# Designing a nanobody against a Mesonia LolA family protein

The target is a LolA family protein from Mesonia: MLKKTLFLILLCGFSGFSQQQLSTAETEKLKTELRQVVNSINSLTGDFTQIKSVEFMEDDVESSGKFFYQEPKQIKWKYEQPLAYSIRFLEDKILLSQQGNTQEVDANSNALLKQLSEFLSESITGKILESDAFTITYFKHNGTYSAQLNPNEKELKEVFSRIILHFEERYLINKIELIDPNEDTTIIELNNVKLNTSLEQNTFKTP

The starting nanobody, numbered sequentially: EVQLVESGGGVVQPGGSLRLSCVASRILLGLLDMAWYRQTPGNQRDWLATIFAEGVTNYADSVKGRFTVSRDNAKNTVYLQMNSLRPEDTALYYCRDKLFGYWGQGTLVTVSS

A model of the two together, with the target as the first chain:
Amino acid sequence: MLKKTLFLILLCGFSGFSQQQLSTAETEKLKTELRQVVNSINSLTGDFTQIKSVEFMEDDVESSGKFFYQEPKQIKWKYEQPLAYSIRFLEDKILLSQQGNTQEVDANSNALLKQLSEFLSESITGKILESDAFTITYFKHNGTYSAQLNPNEKELKEVFSRIILHFEERYLINKIELIDPNEDTTIIELNNVKLNTSLEQNTFKTP
Amino acid sequence: EVQLVESGGGVVQPGGSLRLSCVASRILLGLLDMAWYRQTPGNQRDWLATIFAEGVTNYADSVKGRFTVSRDNAKNTVYLQMNSLRPEDTALYYCRDKLFGYWGQGTLVTVSS
């Protein structure tokens, strides 16, 4: 199911009105717009849905909840359905909270864990588009843009075949596709995204 | 560095049971989708079961109904309960984290009379 679904998405060139790669000039114009928006982000909040699609499974793995971002690098990813738990990515640590218990790991305990923490903050803000860790190609479709990120480094290639970021009309990210080397996908949709609203003082201190 | 250590392998008669453990260190296992594989000499590693961070499980047809994957995040451990073992289940068994792709060193299961 997943390979067929991804194949159809990737081959959305079936009429010439589908996804088009941007020219160099169009890319530079888009990058200027995106940089302006990325630089304006101090906080983001919203809802998410997450769908994991794996070869040989009849049903996708679905979850949903709320996310919170505060510059610099503070993220709370609060799963509400089907199970309640939260993950907080703080500067030097990652916290997993479920059923009244919190476990902690040093975010610097290995290079990939540190990179994961940075990757998530940069992906939801769009800062990842300035990273040298990826070769990036930009596309347009039906008046909106997307970016395909292909990892350059061996360690990232073992985790992701590619990443696709989709932008809504304010140039904020509203969909993230993570494709692993086996073509299994995780699709995260961000909804009701509020830019630069005040967050409660305890947002990142609580599950 | 992240480490995965399997244990619980051994020699068992056909129809018997074993429980394998995979202990993770220097990472929170609750962040990870985890999988079990096995390998016989001269063959590629075969996927057996996955347990997702969300708690969903998935099994290869060859072991469905006989094997059960579970996790205890407080102990940073994933388990593979193997029941109704057959001689063809003889293999080196590995756990793997599906995010970073680390493998354990494996634990040997031998099913013979």

Every structure and binding effect here is a computer prediction, not a measurement.

## 1. What does F to D at position 100 do?

In the nanobody's CDR3, F100 rests against target L112, L113 and L116.

Prediction: Binding is about the same, so the starting design remains the baseline. D100 reaches only L112, suggesting that the ring's wider contacts are dispensable.

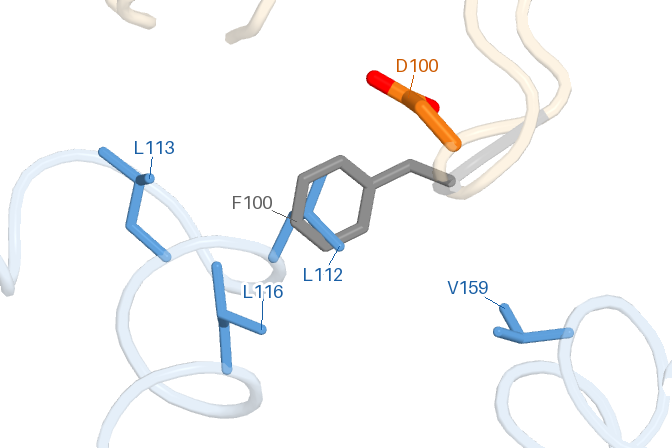
F to D at position 100 near target L112, L113 and L116, with the old side chain gray, the new one orange and target residues blue. Dashes in these pictures mark polar contacts in a single prediction; the discussion ignores those that don't recur across predictions.

## 2. How does A to Y at position 53 fare?

This CDR2 alanine only grazes target Y85.

Prediction: The design binds much more weakly, with no reliable pose to show why.

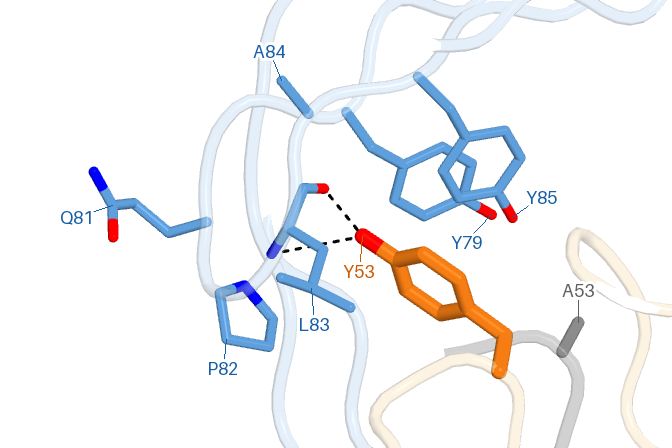
A to Y at position 53 near target Y79, L83 and Y85.

## 3. What about D to S at position 33?

D33, in CDR1, forms a salt bridge with target K52.

Prediction: The mutation greatly impairs binding. Serine is short and neutral and hardly reaches K52, so the lost charge pair is the likely cause.

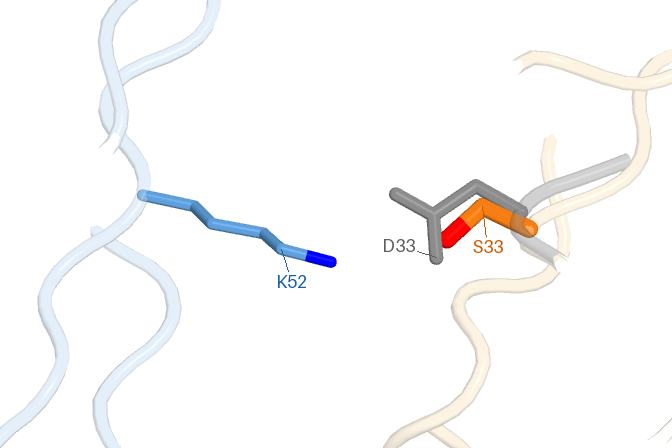
D to S at position 33 beside target K52.

## 4. What happens with F to P at position 52 and N to H at position 58?

Both sit in CDR2. F52 lies against target K52, V54, M57 and V61, while N58 meets target M57.

Prediction: This is a far poorer binder, without a dependable pose. Proline may distort the CDR2 backbone, but the two mutations cannot be judged separately.

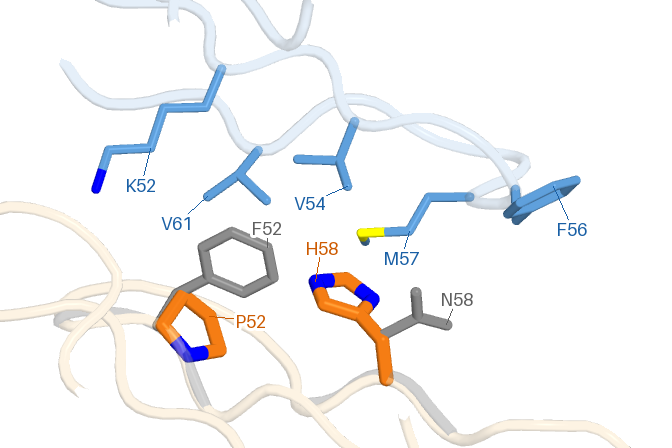
F to P at position 52 and N to H at position 58, overlaid on the baseline pose near target V54, M57 and V61.

## 5. How about F to L at position 52 and Y to D at position 102?

F52 covers the largely hydrophobic patch around target M57, whereas Y102 in CDR3 just brushes target L112.

Prediction: The design binds more tightly and becomes the baseline. L52 keeps contact with target M57 and V61, and D102 has no stable partner. Nanobody W47 now meets target F56, T50 meets target M57, and L28 meets target L96. The smaller leucine may let these surfaces settle together, though either mutation could be responsible.

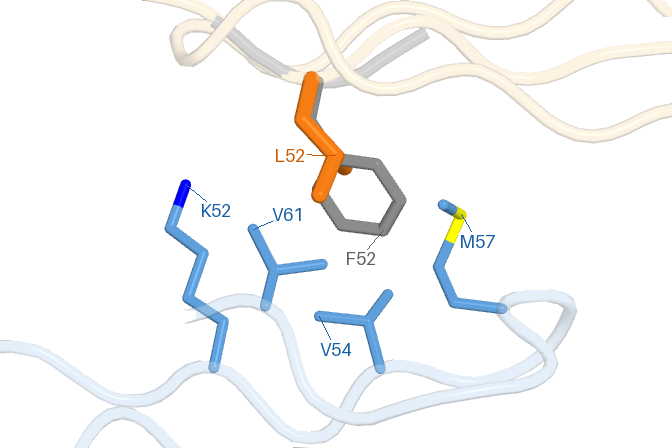
F to L at position 52 among target K52, V54, M57 and V61.

## 6. What follows from L to P at position 52 and K to L at position 98?

L52 touches target M57 and V61. In CDR3, K98 forms salt bridges with target D180 and D184.

Prediction: The modelled interaction gets much weaker, and no trustworthy pose emerges. Proline again accompanies a large loss, although removing the lysine's charge could also contribute.

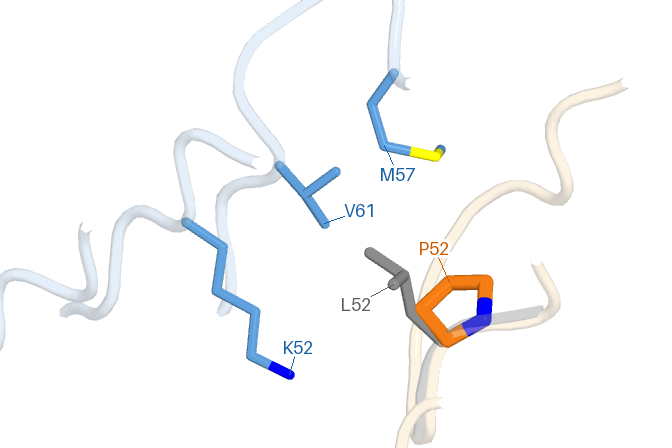
L to P at position 52, overlaid on the baseline pose near target K52, M57 and V61.

## 7. What does L to I at position 28 change?

L28, in CDR1, lies along target strand residues L96, Q103, E104 and V105.

Prediction: The design is about level with the baseline, which stays. Isoleucine, similarly sized and equally nonpolar, reaches the same residues.

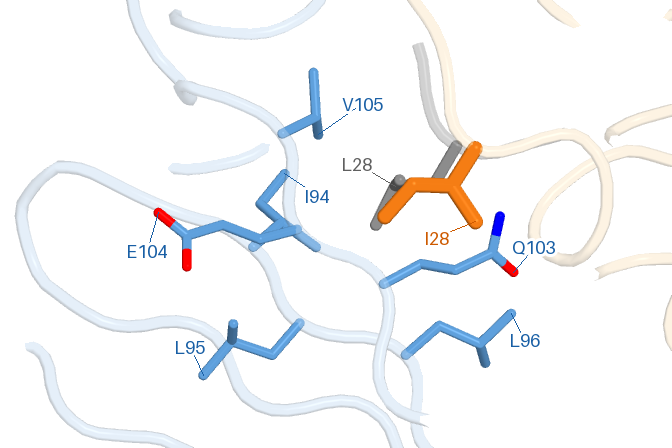
L to I at position 28 beside target L96, Q103, E104 and V105.

## 8. How does E to Y at position 54 fare?

E54, in CDR2, makes a hydrogen bond to target Q50 and a salt bridge with target K52.

Prediction: The design is far inferior by the score. Y54 lies against target V61, S63, Y79 and Y85, but both polar links are gone, as is nanobody K98's bridge to target D180. The added packing apparently cannot replace them.

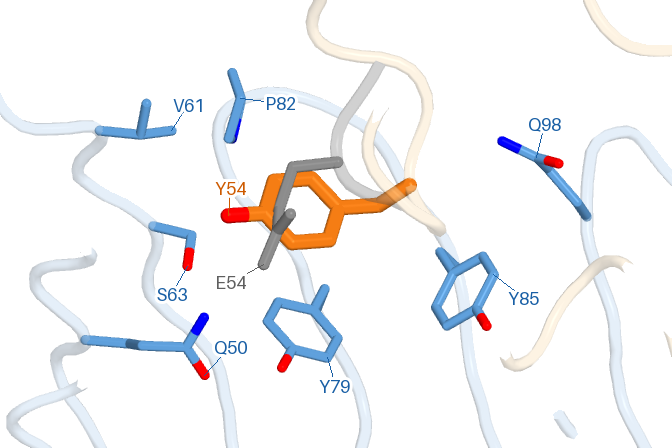
E to Y at position 54 among target Q50, V61, S63, Y79 and Y85.

## 9. What about T to N at position 57?

This CDR2 threonine makes only glancing contact with target M57.

Prediction: Binding hardly changes, and the baseline stands. Asparagine is just as peripheral, so this polar swap probably has little to influence.

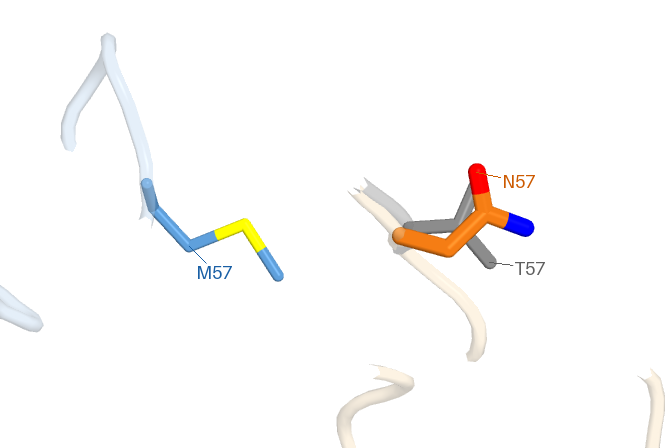
T to N at position 57 beside target M57.

## 10. What does A to F at position 53 do?

In the current baseline, A53 skims target L83 and Y85.

Prediction: Binding is essentially unchanged, and alanine stays. F53 settles against target Y79 and Y85, while nanobody L99 loses touch with target V159. A ring evidently can fit here. The earlier tyrosine differed in both its hydroxyl and its baseline, so the contrast remains unexplained.

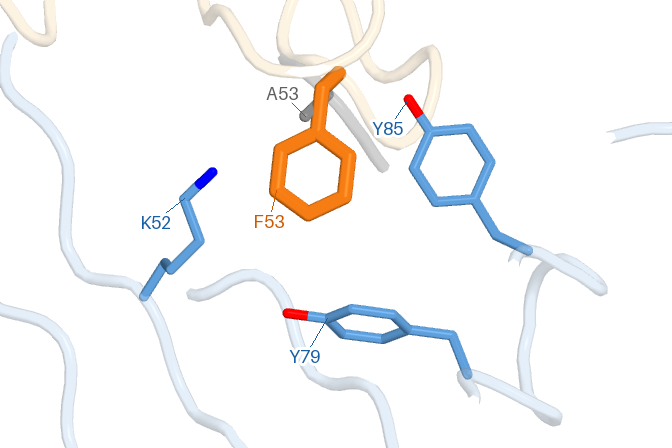
A to F at position 53 near target K52, Y79 and Y85.

## 11. What happens with L to K at position 31 and K to W at position 98?

L31, in CDR1, contacts target I87, and K98 pairs with target D180 and D184.

Prediction: Binding is severely impaired, leaving no credible pose. Placing a charge against isoleucine could be costly, as could replacing the salt bridges with a bulky ring.

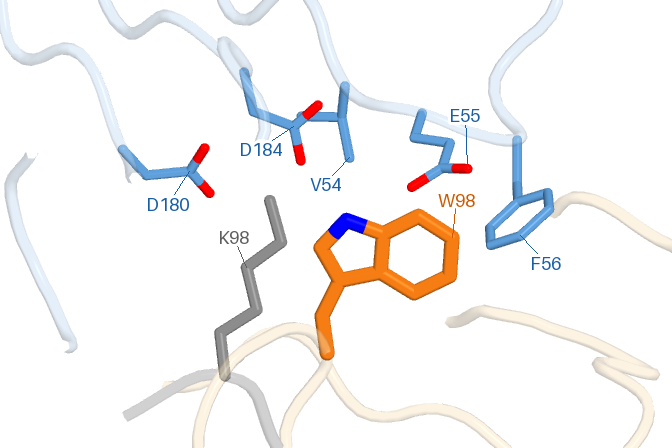
K to W at position 98, overlaid on the baseline pose near target V54, D180 and D184.

## 12. How about L to K at position 28?

L28 nestles against target L96, V105 and the neighboring Q103 and E104.

Prediction: The nanobody binds far more weakly, and its pose is uncertain. Since isoleucine is tolerated, the site probably needs a nonpolar side chain, despite the target's nearby acidic E104.

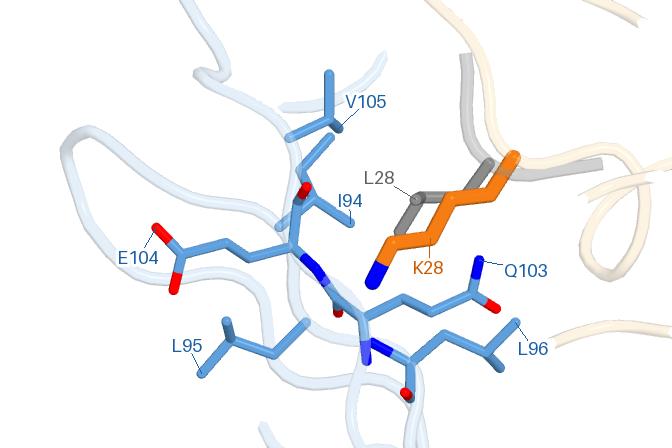
L to K at position 28, overlaid on the baseline pose near target L96, E104 and V105.

## 13. What follows from L to V at position 52 and E to K at position 54?

L52 leans on target M57 and V61, while E54 engages target Q50 and K52.

Prediction: The result is a much poorer binder with no well-defined pose. K54 would plausibly repel target K52, although the shorter valine may share the blame.

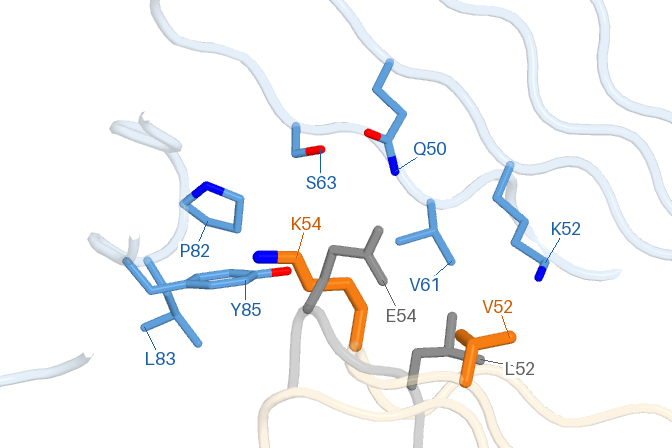
L to V at position 52 and E to K at position 54 near target Q50, K52 and V61.

## 14. How does A to V at position 53 fare?

A53 sits at the very edge of contact with target L83 and Y85.

Prediction: The modelled interaction gets stronger, making this the baseline. V53 presses against target Y85, nanobody E54 gains contact with target V61, and K98 with target V54. Salt bridges from nanobody K64 to target E58 and from K98 to target D180 disappear. Compact valine may fill a small gap more comfortably than a ring does.

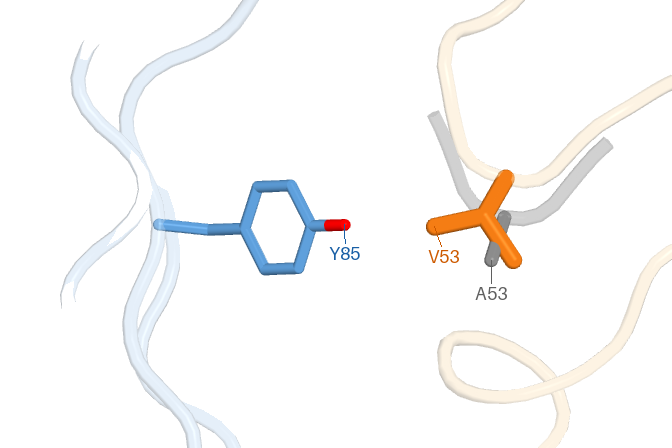
A to V at position 53 beside target Y85.

## 15. What does I to M at position 27 change?

I27, in CDR1, touches L113 on a target helix.

Prediction: Binding is comparable, so the baseline is retained. Methionine keeps the L113 contact, suggesting that either hydrophobic shape will do.

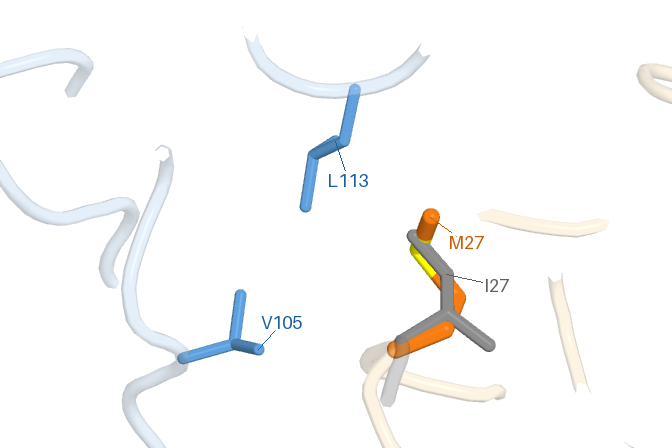
I to M at position 27 near target V105 and L113.

## What this target wants from a binder

The best design, from step 14, carries F to L at position 52, A to V at position 53 and Y to D at position 102. It is predicted to bind far more tightly than the start, with a confidently modelled interface.

Its sequence is: EVQLVESGGGVVQPGGSLRLSCVASRILLGLLDMAWYRQTPGNQRDWLATILVEGVTNYADSVKGRFTVSRDNAKNTVYLQMNSLRPEDTALYYCRDKLFGDWGQGTLVTVSS

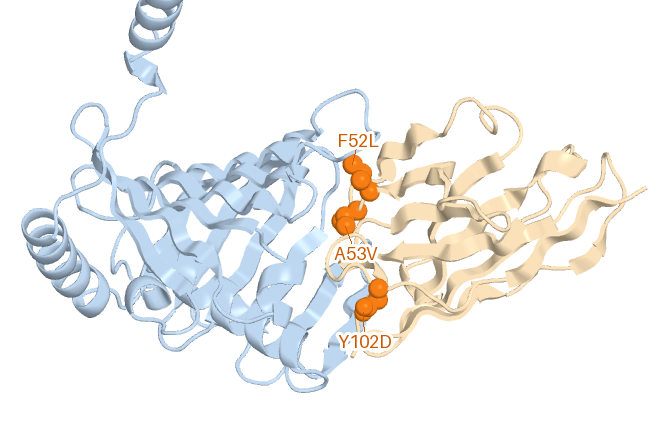
The final complex, with the target pale blue, the nanobody pale orange and the mutated side chains as orange spheres.

The predictions favor acidic side chains at nanobody positions 33 and 54, both pairing with target K52. Around them, they favor aliphatic residues: leucine or isoleucine at 28 against target L96 and V105, valine at 53 against target Y85, and leucine at 52 against target M57 and V61, though that leucine arrived together with D102. Nanobody positions 27, 57 and 100 tolerate the substitutions tried.

The predictions argue against removing either acid, putting lysine at 28, or using tyrosine at 53, at least in the starting background. Proline at 52 and replacements of L31 or K98 also look risky, but were tested only alongside other mutations.